# Editing a minibinder against an Erysipelothrix antibiotic biosynthesis monooxygenase

The target is an antibiotic biosynthesis monooxygenase from Erysipelothrix.

Target sequence: MLHKYKEIKRFEVTKDYSQIHMTNFMENSIVKGLPGFESIEMGLNSSNPDYDLVVISFTWESKEAFMNFKKSDAHLQSHKKRTPNPKILKYSATHFEVTDEWSQ

Starting binder sequence: MIKDFDLDKVTAKELVEYIVSLKEEGESEDTVMREFYLYNDFVDDEELLELAAKLSEEDSKYIRYLFFLAIQ

Modelled complex:
């Protein structure tokens, strides 16, 4: 049985940039419609006075689907089009297999 | 030489050394970028940047450039 695979990206951005970042990220995302891509979610926490926290969560049907995307030319080209943005203060990412879930 | 690191075990040190070696071997920029973007999110960012700072000025600038593009 294949486990779903998740990637979670955390961005700490300047206070004037969170809505722009979220809008740009969603508009520029190339994952929609790719093989094995399942969903994307975005969240905002603006409680810290010095920055906003933008969290972006991706769900893939399998680790293989995630890795095929990461190795793809589309992924490479998406990064090559970018320029460094000083409004992004800090970044981290994490990746994991979903081993259990419950929902109502 | 292209390597296939175990994503769960690759270290920032291994990634920095790997990228520098690919560049020194004359691999294309696209290949070097592809390998960096594949592994970057599996290593500690702070350690990667600290290691890059100890490299030559040219190599340090290159890795910082790749890193800032990766986090966009």
């Amino acid at each position: 049985m294949l486990h779903k695979y998740k990637e979670i990206k955390r961005f700490e951005v300047t206070k004037d940039y969170s809505q722009i970042h979220m809008t740009n990220f969603m508009e520029n995302s190339i994952v929609k419609g790719l093989p094995g891509f399942e969903s994307i979610e975005m969240g905002l926490n603006s409680s810290n006075p010095d920055y906003d926290l933008v969290v972006i969560s991706f769900t893939w049907e399998s680790k293989e689907a995630f890795m095929n995307f990461k190795k793809s030319d589309a992924h490479l080209q998406s990064h090559k089009k970018r320029t460094p943005n000083p409004k992004i203060l800090k970044y981290s990412a994490t990746h994991f297999e979903v081993t259990d879930e419950w929902s109502q | 030489m292209i390597k296939d690191f175990d994503l769960d075990k690759v270290t920032a040190k291994e990634l920095v050394e790997y990228i520098v070696s690919l560049k020194e071997e004359g691999e294309s920029e696209d290949t070097v970028m592809r390998e960096f973007y594949l592994y970057n999110d599996f290593v500690d960012d702070e350690e990667l940047l600290e290691l890059a700072a100890k490299l030559s000025e040219e190599d340090s600038k290159y890795i910082r450039y790749l890193f800032f593009l990766a986090i966009q």

All structures and binding changes described here are computed from predicted interfaces, and none is measured.

## Step 1: Glu46Asp/Glu57Pro

Glu46Asp/Glu57Pro leaves predicted binding about the same, so the starting design remains the baseline. These binder positions, in helices 3 and 4 respectively, make no lasting contact with the target before or after, which probably explains the indifference.

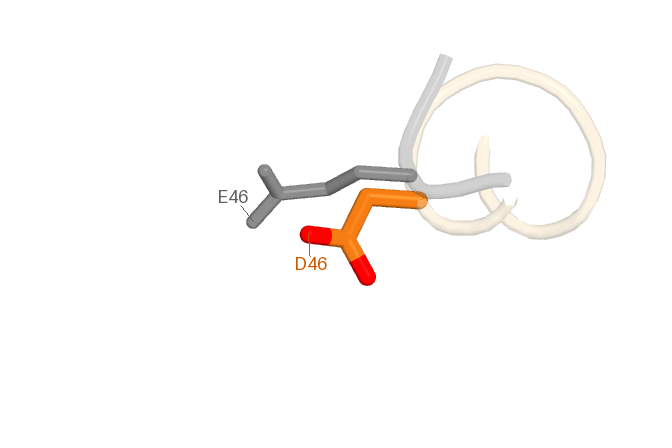
Glu46Asp is shown with the old side chain in gray and the new in orange; target residues, blue in close-ups, are too distant to appear here. Throughout, dashed lines are the polar contacts of just the one model drawn; the text follows the consensus of the predictions, so the two can differ.

## Step 2: Tyr37Phe

Tyr37Phe far outperforms the baseline in silico and is carried forward. Either ring, projecting from binder helix 2, rests against target Leu76 and His79, and binder Tyr65 now also meets target Pro84. Since the edit removes only a hydroxyl, a likely reason is that this site favors a nonpolar group: a hydroxyl is costly to take out of water unless it finds a good partner.

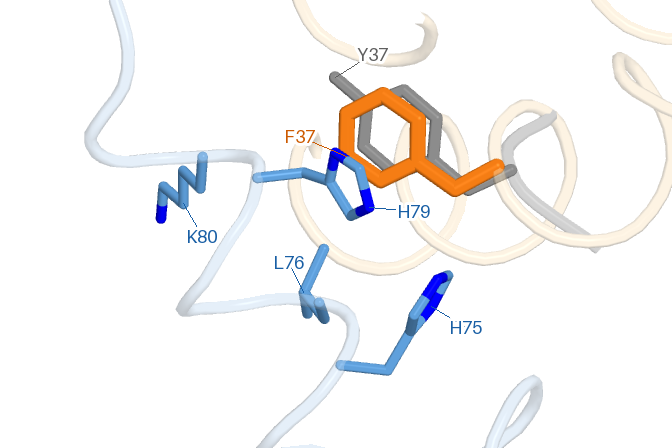
Tyr37Phe is shown with target His75, Leu76, His79 and Lys80.

## Step 3: Phe37Asn

Phe37Asn gives a much poorer predicted binder, and Phe37 stays. Asparagine forms hydrogen bonds to target His79 and the Leu76 backbone, but gives up the ring's packing against Leu76. Among other shifts, binder Asp41 loses its hold on target Tyr91. The new hydrogen bonds apparently cannot repay the lost nonpolar surface.

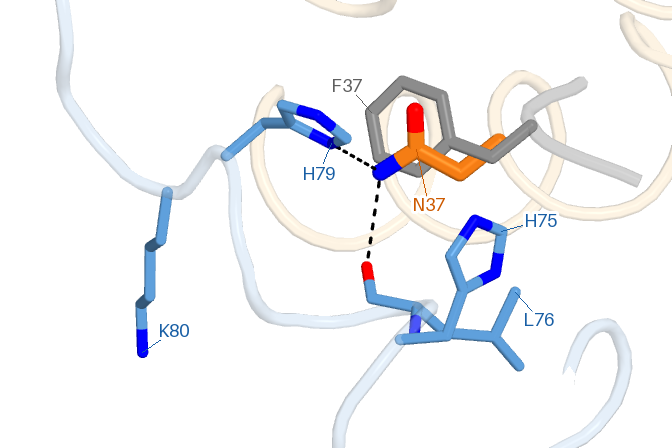
Phe37Asn appears beside target His75, Leu76, His79 and Lys80.

## Step 4: Phe42Ile

With Phe42Ile, the design is expected to be a far weaker binder and is set aside. The phenylalanine in binder helix 2 spans target Phe66 and His95, whereas isoleucine reaches only His95. Binder contacts from Tyr65 to target Pro84 and from Leu69 to target Thr83 also disappear. This aromatic patch seems to need the reach and flat face of a ring.

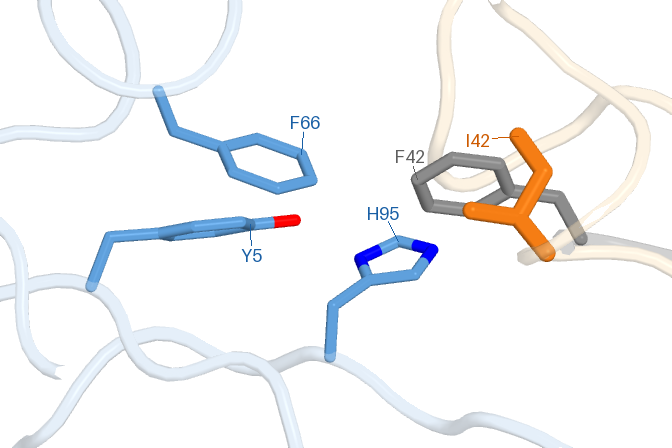
Phe42Ile is drawn with target Tyr5, Phe66 and His95.

## Step 5: Leu38Asp/Leu69Ala

Leu38Asp/Leu69Ala underperforms heavily in silico, and neither edit is kept. In the baseline, Leu38 of helix 2 lies against target Met67 and Lys71, and Leu69 of helix 4 against target Arg82 and Thr83. The variant cannot be placed reliably on the target, so its contacts are unknown. Both edits remove hydrophobic surface, and either could be responsible.

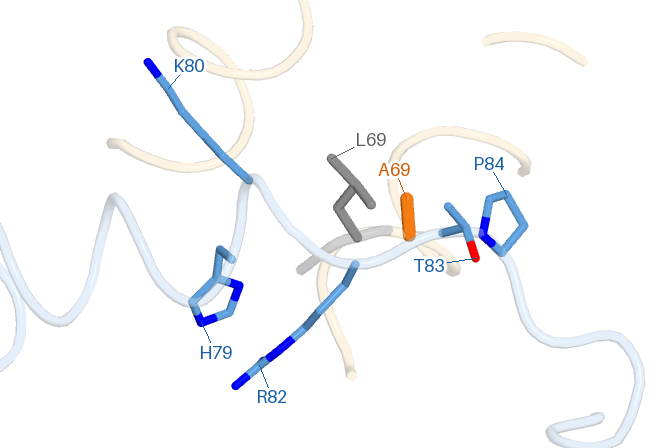
Leu69Ala is shown near target His79, Lys80, Arg82, Thr83 and Pro84.

## Step 6: Ala70His/Gln72Tyr

The Ala70His/Gln72Tyr variant is a far poorer predicted binder, leaving the baseline unchanged. In binder helix 4, Ala70 only grazes target His79, while histidine leans on target Tyr91. At the binder's C-terminus, tyrosine trades glutamine's hydrogen bond to the target Thr83 backbone for a backbone bond to target Arg82 and contacts with Pro84, Asn85 and Ile88. Meanwhile, binder Asp41 loses its hydrogen bond and packing with target Tyr91. His70 may displace it, although the two edits cannot be separated.

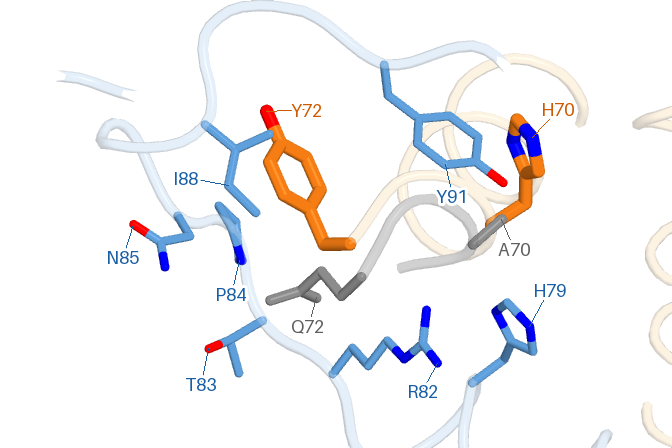
Ala70His/Gln72Tyr appears with target His79, Arg82, Thr83, Pro84, Asn85, Ile88 and Tyr91.

## Step 7: Leu38Arg

Leu38Arg is expected to make a much weaker binder and is dropped. Leucine touches target Met67 and Lys71, but no dependable arrangement emerges for the arginine variant. A long, positive side chain plausibly suits neither the nonpolar contact nor the neighboring target lysines.

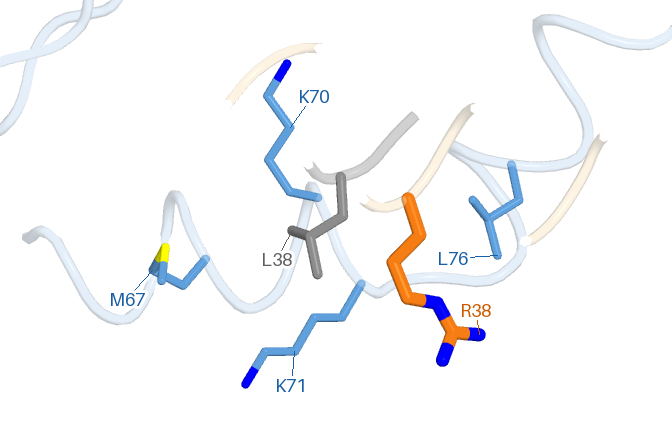
Leu38Arg is drawn beside target Met67, Lys70, Lys71 and Leu76.

## Step 8: Arg34Ala/Phe37His

Arg34Ala/Phe37His underperforms in silico by a wide margin and is not retained. From binder helix 2, Arg34 forms a salt bridge with target Asp73, bonds to the Lys71 backbone and lies along Leu76. Alanine cannot supply those polar links, and histidine makes position 37 more polar. Either could matter, but the modelled complex is too uncertain to supply new contacts.

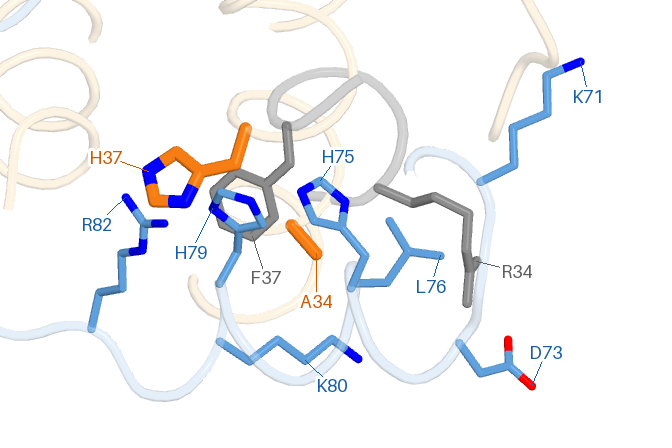
Arg34Ala/Phe37His is shown with target Lys71, Asp73, His75, Leu76, His79, Lys80 and Arg82.

## Step 9: Arg34Pro

Arg34Pro yields a far poorer predicted binder, so arginine remains. Proline loses the salt bridge to target Asp73 and the bond to Lys71, merely brushing Leu76, Gln77 and Lys80. Binder Asp30 and Met33 also let go of target Lys80. Lacking a backbone amide hydrogen, proline may distort helix 2 and spread the loss to its neighbors.

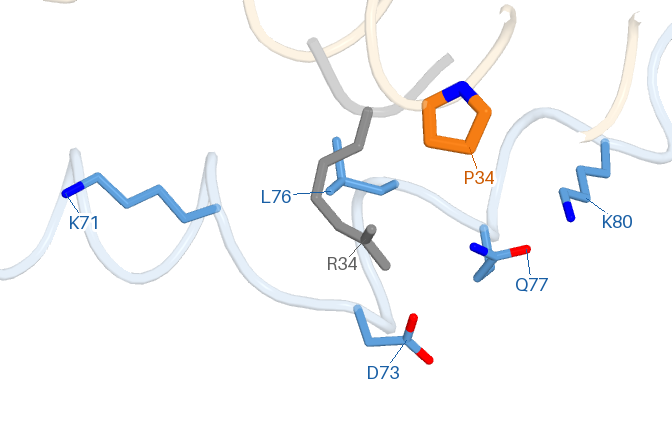
Arg34Pro appears near target Lys71, Asp73, Leu76, Gln77 and Lys80.

## Step 10: Asp30Ile

With Asp30Ile, the design greatly underperforms in silico, and the baseline stands. Aspartate, in binder helix 2, contacts target Leu76 and pairs with the charge of Lys80. Isoleucine only rests against Lys80, which suggests that nonpolar contact is a poor substitute for this salt bridge.

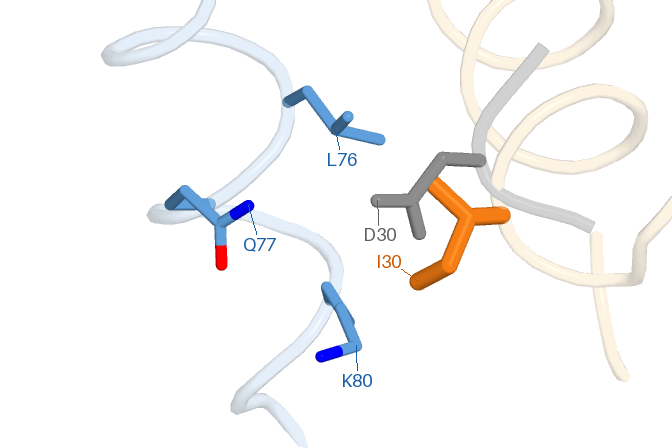
Asp30Ile is drawn with target Leu76, Gln77 and Lys80.

## Step 11: Leu38Trp

The Leu38Trp variant is expected to be a far weaker binder and is discarded. Tryptophan retains leucine's contacts with target Met67 and Lys71 and adds Lys70, so the contacts alone do not explain the result. Together with Leu38Arg, it suggests that this site prefers a nonpolar side chain of moderate size.

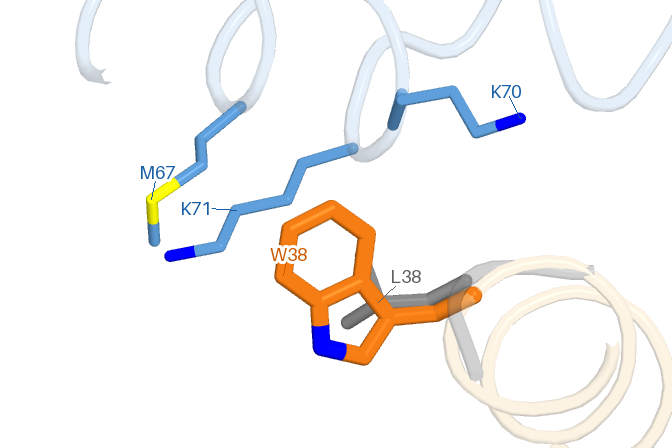
Leu38Trp is shown beside target Met67, Lys70 and Lys71.

## Step 12: Phe68Gln

Phe68Gln gives a better predicted binder, which becomes the baseline. Both side chains reach from helix 4 to target Pro84, and after the edit binder Ile71 and Gln72 gain contact with target Ile88. The slimmer, more flexible glutamine may let the binder's end settle against this target loop.

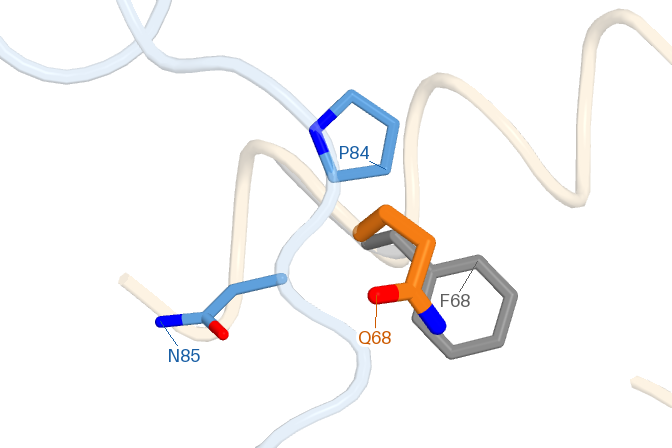
Phe68Gln appears with target Pro84 and Asn85.

## Step 13: Phe37Ile

Phe37Ile roughly matches the baseline in silico, so Phe37 is retained. Isoleucine keeps the contacts with target Leu76 and His79 and adds His75, while nearby binder residues gain some contacts and lose others. Position 37 thus appears to need hydrophobic character more than an aromatic ring.

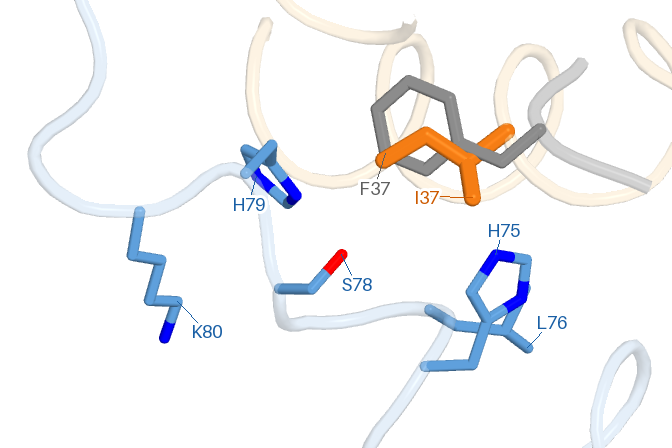
Phe37Ile is drawn among target His75, Leu76, Ser78, His79 and Lys80.

## Step 14: Arg34Lys

Arg34Lys is expected to bind about as well as the baseline and is not adopted. Lysine still lies along target Leu76 and, in place of the salt bridge to Asp73, makes a hydrogen bond to the Lys71 backbone. A long, positive side chain seems to serve with either polar partner.

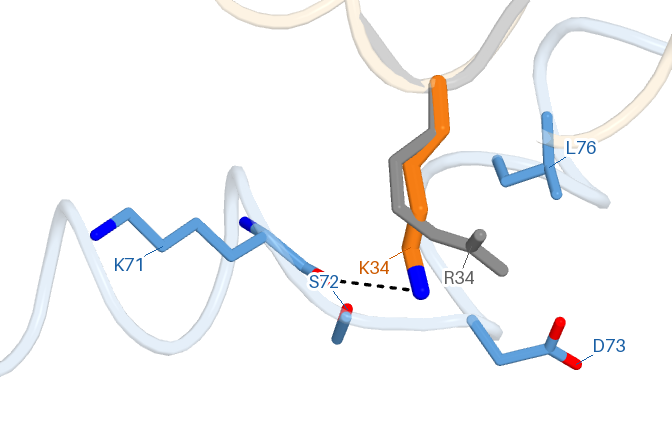
Arg34Lys is shown with target Lys71, Ser72, Asp73 and Leu76.

## Step 15: Phe37Leu/Leu69Trp

Phe37Leu/Leu69Trp makes a much poorer predicted binder, and both edits are dropped. Each position keeps its partners, with Leu37 adding target His75 and Trp69 adding target Pro84. Elsewhere, binder Arg34, Tyr65 and Ile71 lose contact with target Leu76, Pro84 and Ile88, respectively. Because position 37 tolerates isoleucine, the bulky tryptophan is a reasonable suspect, but neither edit is tested alone.

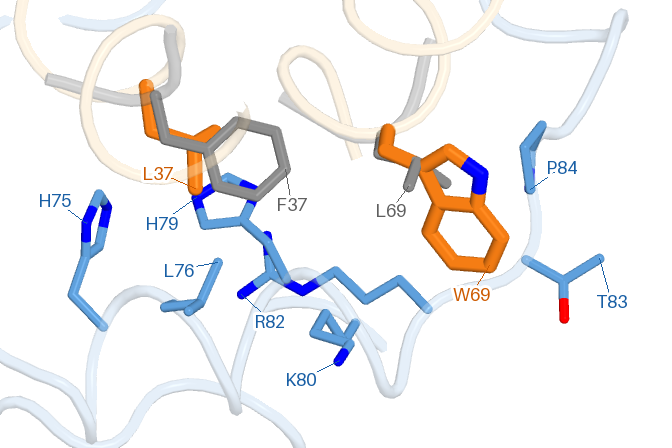
Phe37Leu/Leu69Trp appears with target His75, Leu76, His79, Lys80, Arg82, Thr83 and Pro84.

## Step 16: Leu7Ile/Leu69Ile

Leu7Ile/Leu69Ile outperforms the baseline in silico, and both edits are kept. In a binder loop, Ile7 preserves the contact with target Met67 and adds Lys63. Binder Ile69 no longer touches target Lys80, but keeps its backbone hydrogen bond to His79 and its packing against Arg82 and Thr83. The altered branching may improve the fit at either site, so the credit belongs to the pair.

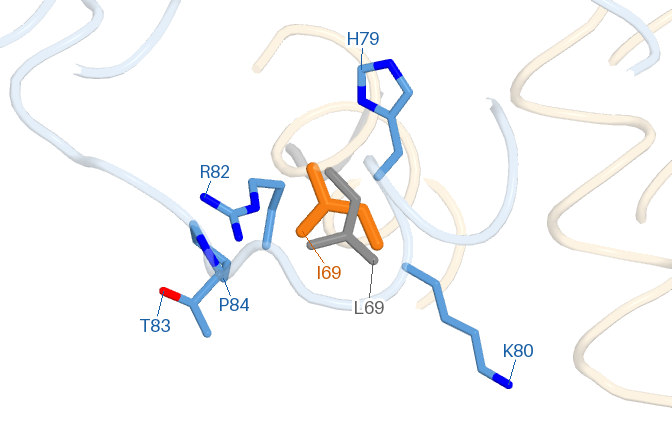
Leu69Ile is drawn near target His79, Lys80, Arg82, Thr83 and Pro84.

## The resulting design: Leu7Ile/Tyr37Phe/Phe68Gln/Leu69Ile

The best design overall carries Leu7Ile/Tyr37Phe/Phe68Gln/Leu69Ile. It is expected to be a far stronger binder than the start, and its interface is modelled with confidence.

Final binder sequence: MIKDFDIDKVTAKELVEYIVSLKEEGESEDTVMREFFLYNDFVDDEELLELAAKLSEEDSKYIRYLFQIAIQ

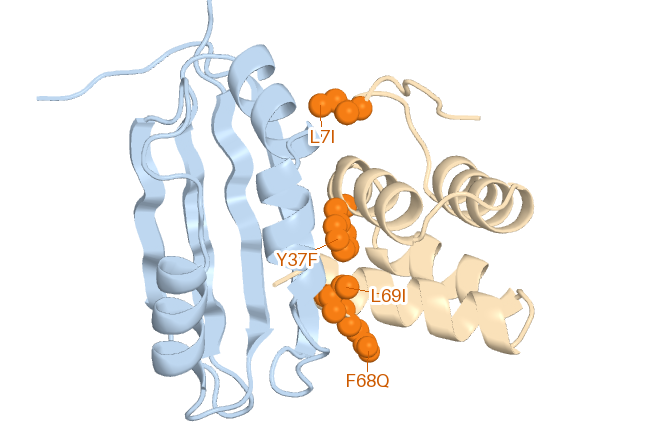
The whole final complex shows the target in pale blue and the binder in pale orange, with side chains that differ from the start as orange spheres.

## What this target wants from a binder

The predictions favor a binder helix 2 that combines fitted nonpolar side chains with complementary charges. Phenylalanine or isoleucine at 37 covers target Leu76 and His79, leucine at 38 lies against target Lys70 and Lys71, and phenylalanine at 42 spans target Phe66 and His95. Aspartate at 30 pairs with target Lys80, and either arginine or lysine serves at 34. Binder Asp41, never edited, links to target Lys9, Lys70 and Tyr91 in the final model.

Along the target loop from Arg82 to Ile88, the predictions favor side chains of moderate size: glutamine at binder position 68 and isoleucine at 69, the latter tested only alongside isoleucine at 7. They disfavor polar groups at 37, charge or great bulk at 38, proline at 34, and isoleucine in place of the acid at 30 or the ring at 42. Extra contacts from a larger side chain are no assurance of better predicted binding.